Designing a minibinder against the molybdopterin synthase sulfur carrier subunit

The target is the bacterial sulfur carrier subunit of molybdopterin synthase, which delivers sulfur during molybdenum cofactor biosynthesis.

Target sequence: MQIKALFFATYRDIAGADELEVQLPTGASVDDLVASLRSRGEGWQALPEKPAVAVNLTYSKLATALSEGDEVAFIPPVSGG

Starting binder, 66 residues: GPLDGLPEFDRRYLRISAVVIEEGPDVDPDAIIAGLVEAFAPYLRGRTPEERVRAVRDELDAIARQ

The site is largely a nonpolar surface of strands and loops, taking in target F8 and A9, L57 to Y59, and A73 to V78. The binder lays its first helix across it, with F9, Y13 and I16 around target F8. The following loop meets target Y59, and the second helix reaches target V78. All structures and binding outcomes here are computed, and none has been tested experimentally. Each mutant is built on the current lead, initially the starting design.

1. The predicted effect of Y13M, G24L, P25Y and A34I on binding is a reduction. In the lead, Y13 rests against target F8 and A9, P25 against target Y59, and A34 against target V78. The mutant has no reliable docked position, so the loss cannot be traced to one contact.

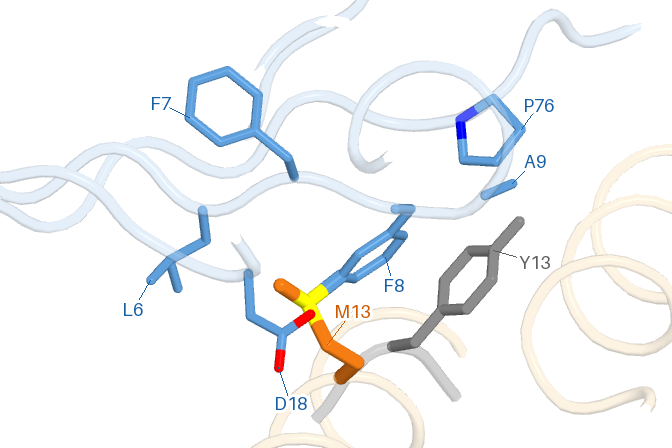
Y13M near target F8 and A9, with the old side chain gray, the new one orange and target residues blue. These views use one predicted model apiece and draw its polar contacts as dashes; the text goes by what most predictions agree on, which may be fewer bonds.

2. If the binder takes on G24F alone, its engagement will likely be impaired. This loop glycine only grazes target Y59, yet the mutant cannot be placed with confidence. The loop may need glycine's backbone freedom, or may lack room for a large side chain.

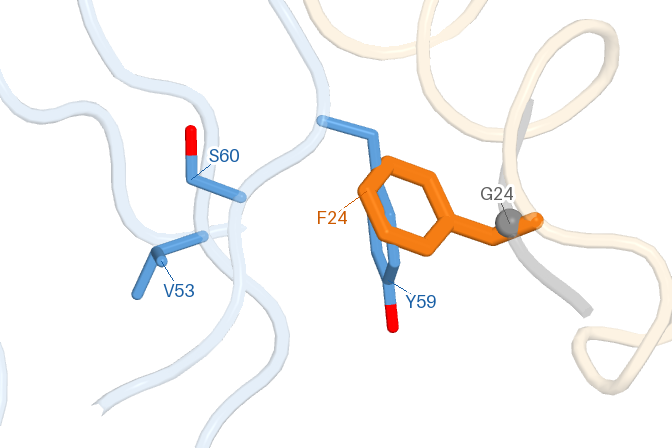
G24F laid onto the earlier design's pose, beside target V53, Y59 and S60.

3. For F9S with R15K, the computed consequence for complex formation is little difference. Serine merely brushes target F8, where phenylalanine covered target L6, F7, F8 and D18, and lysine gives up the arginine's contact with target L57. Those contacts appear dispensable here, but the lead stays unchanged.

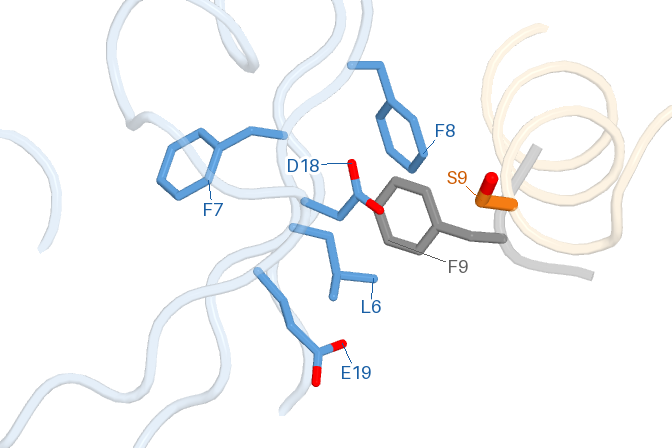
F9S beside target L6, F7, F8 and D18.

4. F9V, Y13R, S17A and V37G together are likely detrimental to binding. Both rings beside target F8 disappear, and no dependable complex emerges. Binder V37 has no stable target contact, but glycine there could loosen the second helix.

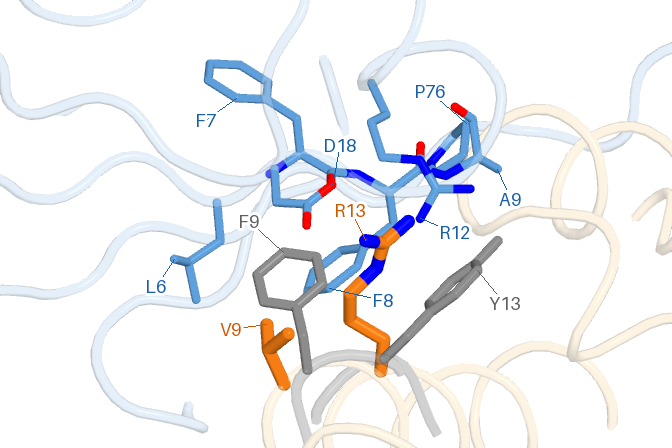
Y13R and F9V laid onto the earlier design's pose, near target F8, A9 and R12.

5. The modelled effect of Y13E alone is reduced binding. The tyrosine lies against target F8 and A9, whereas the glutamate mutant finds no convincing placement. A short, charged side chain is presumably a poor cover for this nonpolar patch.

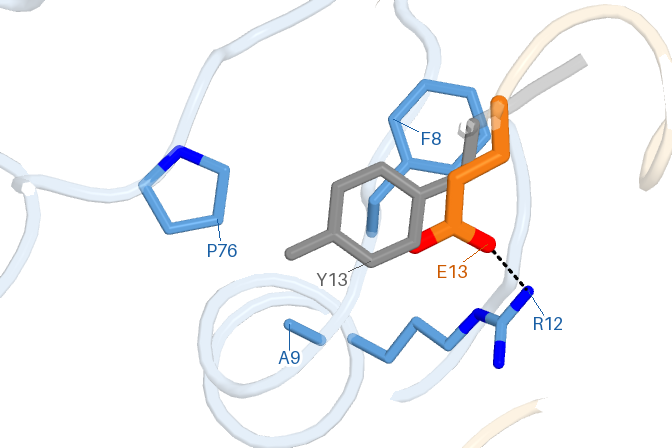
Y13E beside target F8, A9, R12 and P76.

6. With F9L, G24L, P25W and E38T, engagement will likely be impaired. The binder loses the ring near target F8 and the proline against target Y59, and its position becomes uncertain. Replacing both loop glycine and proline may distort the turn between the helices.

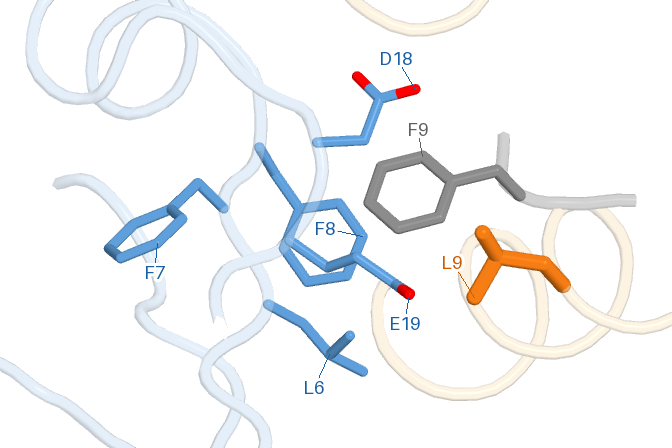
F9L near target L6, F7, F8 and D18.

7. R12E with I32E brings a predicted loss in complex formation. Binder R12 lightly touches target L6, F8 and E71, and I32 skims target V78. The mutant has no trustworthy pose, but its glutamates could be repelled by target E71 or disturb nonpolar packing.

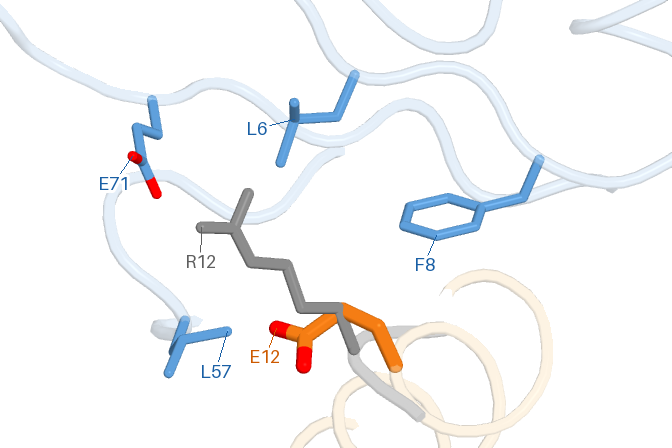
Binder R12E near target L6, F8, L57 and E71.

8. R12Y, V19L, E23V and E38R are likely detrimental as a set. In the lead, V19 sits against target L57 and T58, and E23 hydrogen bonds to the backbone of target Y59. A valine side chain cannot make that bond, though without a settled complex this is only one candidate explanation.

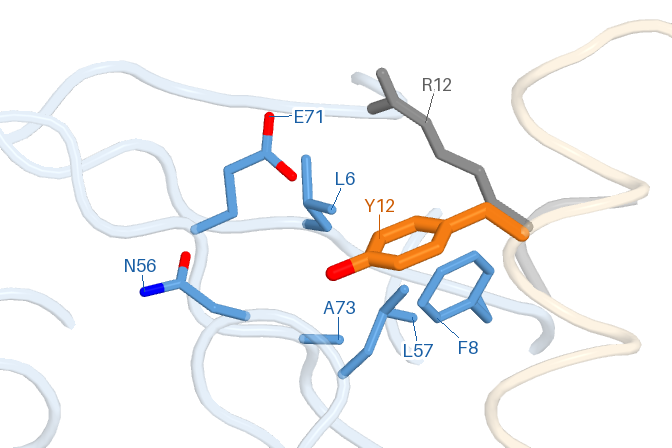
Binder R12Y near target F8, L57, E71 and A73.

9. The expected effect of G24L alone is weaker binding. As with phenylalanine, replacing a glycine that hardly reaches target Y59 leaves the docking unresolved. Aromatic and aliphatic bulk both fare poorly, again suggesting a constraint on loop shape or space.

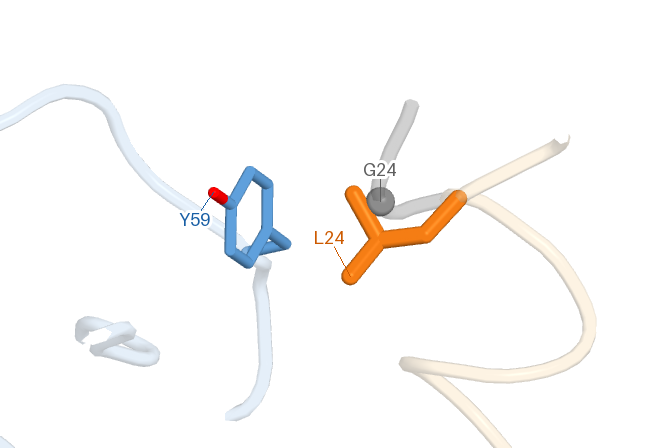
G24L beside target Y59.

10. If the binder takes on F9K, Y13F, P25M and G35I, engagement will likely suffer. The original residues meet target F8, A9 and Y59 and, faintly, V78, while the new ones cannot be reliably located. With so much changed, we cannot say whether the Y13 hydroxyl matters.

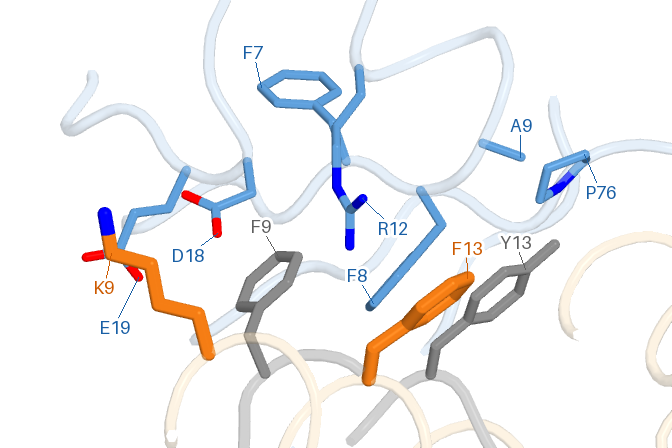
F9K and Y13F near target F7, F8, A9 and D18.

11. For D10M with S17V, the computed consequence is a loss of binding. Methionine cannot keep the salt bridge from binder D10 to target R12, and valine adds a branched side chain where serine just reaches target I75. Either could contribute to the poorly defined complex.

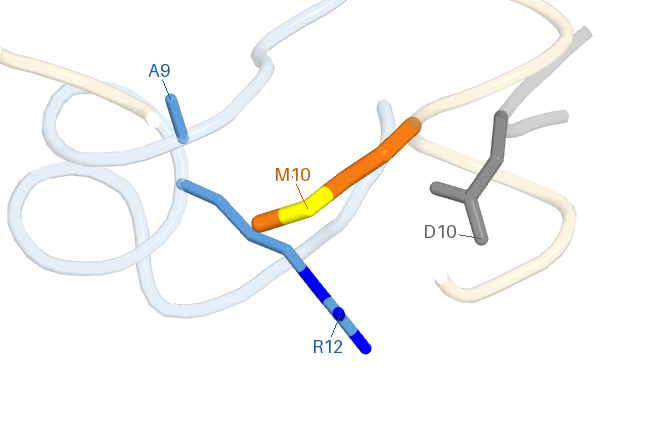
D10M beside target A9 and R12.

12. F9Y with I16N is likely highly beneficial for binding, and this mutant becomes the current lead. Y9 hydrogen bonds to the backbone of target F7 and lies against target F8, R12 and D18. N16 keeps the isoleucine's contacts with target A73 and I75 but releases target F8 and L57. Elsewhere, binder R12 gains target F8 and V19 gains target Y59, while the D10 salt bridge is among the contacts lost. The new hydroxyl plausibly anchors the helix, but neither replacement is tested alone.

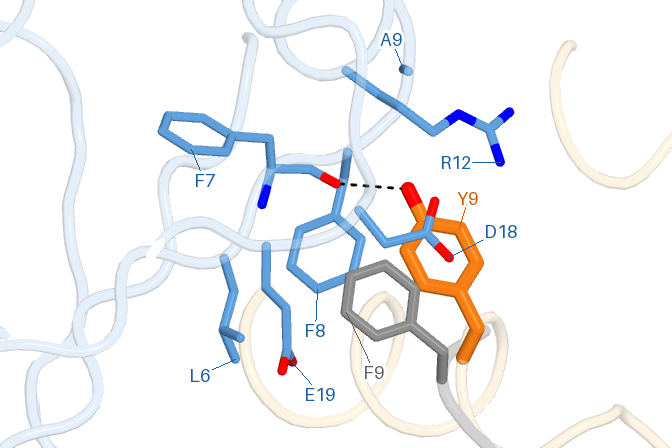
F9Y among target F7, F8, R12 and D18.

13. The predicted effect of V19Y, E23Y, V27F and G35A, against the new lead, is a large reduction in binding. Y19 retains only target L57 where valine also met T58 and Y59, and Y23 loses the bond to the target Y59 backbone. F27 gains packing against target P51, A52 and Y59, apparently too little to compensate.

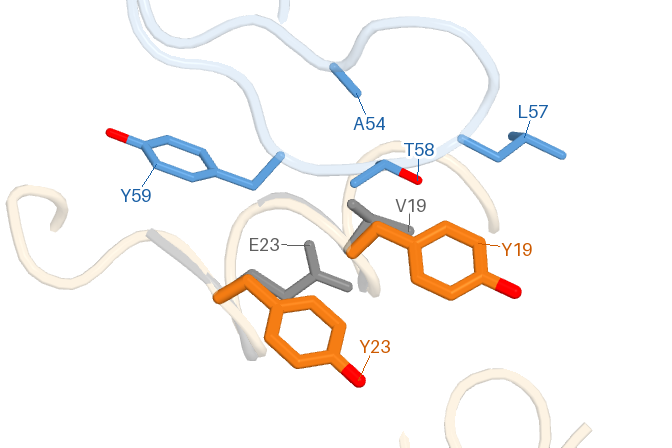
V19Y and E23Y beside target A54, L57, T58 and Y59.

14. With N16I and L36P, engagement will likely be severely impaired. N16 contacts target A73 and I75, L36 has no lasting target contact, and the mutant lacks a credible pose. Since the starting design accommodates isoleucine, the helix-breaking proline is the stronger suspect, though the reversion may contribute.

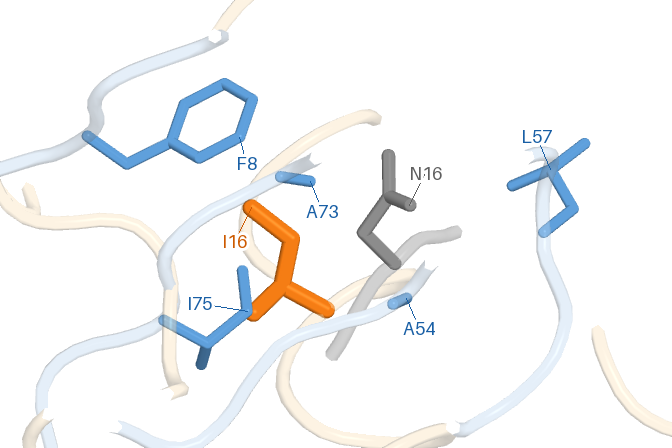
N16I laid onto the earlier design's pose, near target F8, L57, A73 and I75.

15. Y9V, V19A, P25E and A31T bring a large computed loss in complex formation. V9 keeps only target D18 and forfeits the backbone hydrogen bond, while A19 and T31 make only glancing contacts. E25 trades packing against target Y59 for a salt bridge to target K61, which seemingly cannot offset the thinner interface.

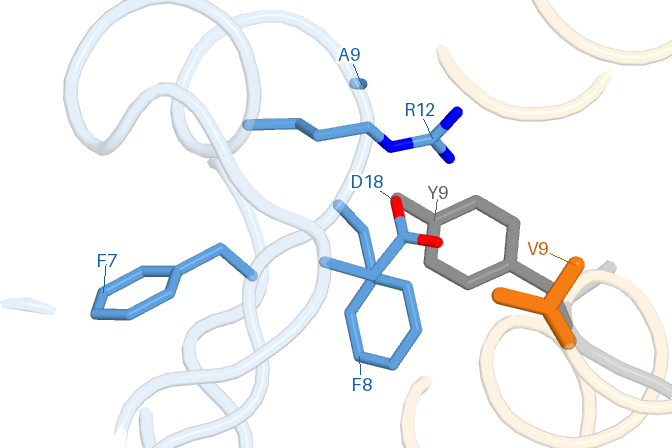
Y9V near target F7, F8, R12 and D18.

16. Y13V with I32M is likely very detrimental to binding. In the lead, Y13 covers target F8, A9 and I75, while I32 touches target I75 and shares a backbone hydrogen bond with target P77. The mutant's placement is uncertain. Losing the ring fits the Y13E result, but methionine may share responsibility.

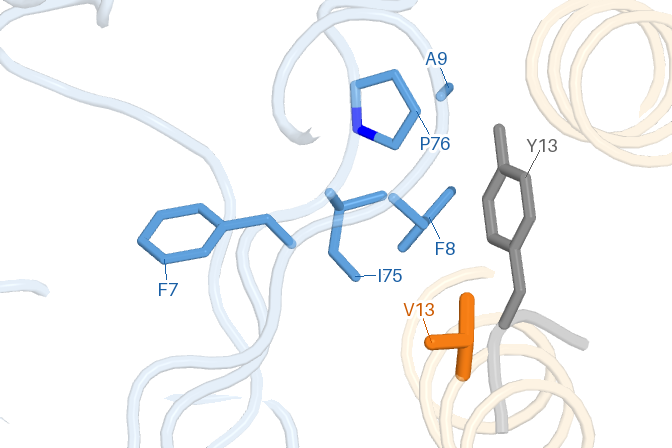
Y13V near target F8, A9, I75 and P76.

17. The modelled effect of D10E, E23Q, V27W and P29A is improved binding, and all four are carried forward. Where valine hardly reached the target, W27 lies against target P51, A52, Y59 and P77 and hydrogen bonds to that tyrosine. Q23 preserves the bond to the target Y59 backbone, and positions 10 and 29 make no persistent contact before or after. The broad indole is the likeliest contributor, though it is not isolated.

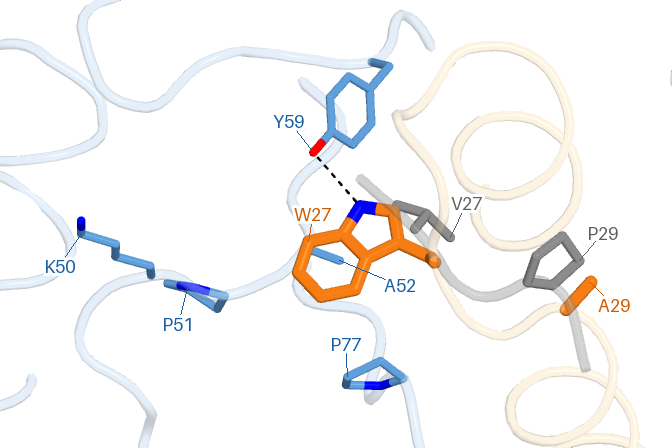
V27W and P29A with target P51, A52, Y59 and P77.

18. If the binder takes on F40L, its engagement will likely be enhanced, and this mutant becomes the current lead. Neither side chain holds a target contact. Binder Y9 shifts its hydrogen bond from the backbone of target F7 to that of A9, and binder R12 approaches the like-charged target K4. These contacts do not clearly explain the gain, which may reflect repacking within the binder.

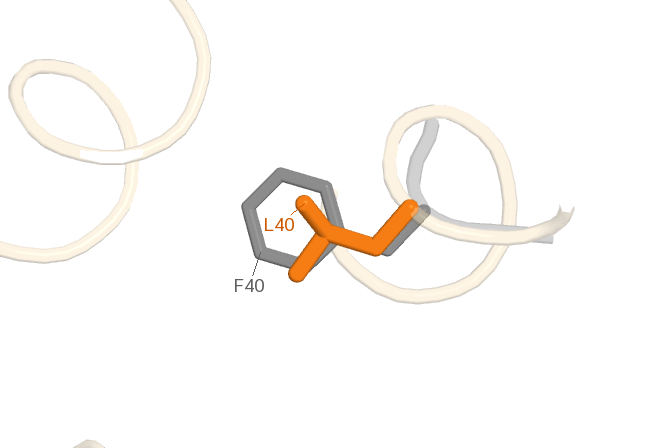
F40L, with no target residue close enough to be drawn.

19. For Q23N, P25G, I32Y and E38N, the predicted consequence is a large loss of binding. N23 touches target Y59 but no longer bonds to its backbone, and G25 abandons that residue. Y32 adds target A52 and P76 to the isoleucine's contacts, while N38 loses a faint touch on the target's tail. A shorter amide and a looser loop may outweigh the extra packing.

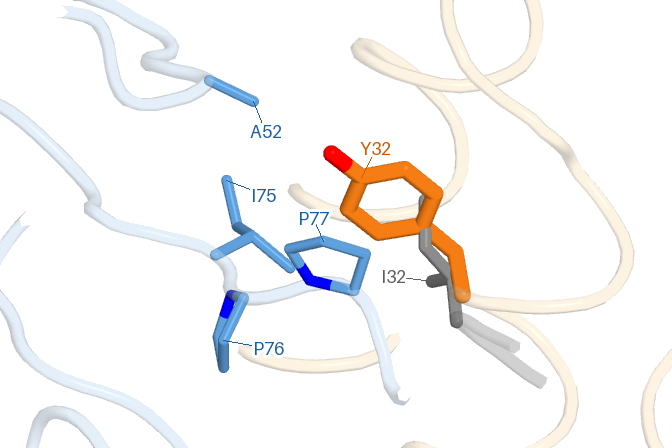
I32Y beside target A52, I75, P76 and P77.

The best design is mutant 18, which carries F9Y, D10E, I16N, E23Q, V27W, P29A and F40L. It is predicted to bind far better than the start, with a confidently modelled interface.

Final sequence: GPLDGLPEYERRYLRNSAVVIEQGPDWDADAIIAGLVEALAPYLRGRTPEERVRAVRDELDAIARQ

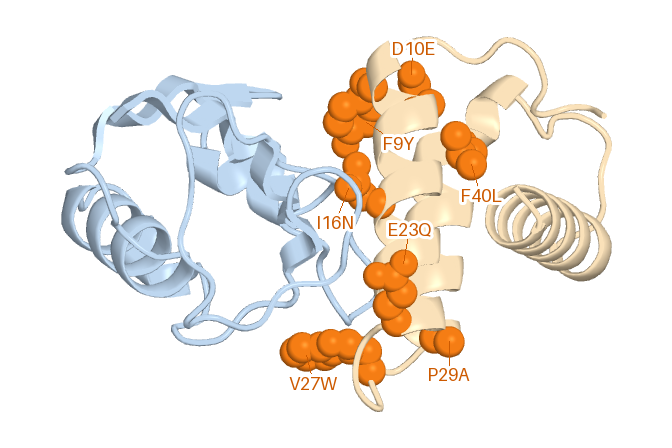
The final complex, with the target pale blue, the binder pale orange and side chains that differ from the start as orange spheres.

The predictions favor aromatic anchors at both ends of this site. Around target F8, they favor tyrosine at binder position 13 for nonpolar cover, and at position 9, where it also bonds to the target backbone. Nearby, binder R12 forms salt bridges with target E19 and E71. Around target Y59, they favor tryptophan at binder position 27, proline at 25, and glutamine or glutamate at 23, long enough to reach the backbone. Between these anchors, compact binder residues N16, V19 and V20 cover the surface from target L57 to I75, while binder I32 meets target I75 and P77. Away from the interface, leucine is preferred to phenylalanine at binder position 40.

Most of these preferences are inferred from combined replacements. The clearest things to avoid are glutamate at binder position 13 and bulk in place of G24. More tentatively, the predictions disfavor resizing V19, losing the hydrogen bond at position 23, and putting proline in the middle of the second helix.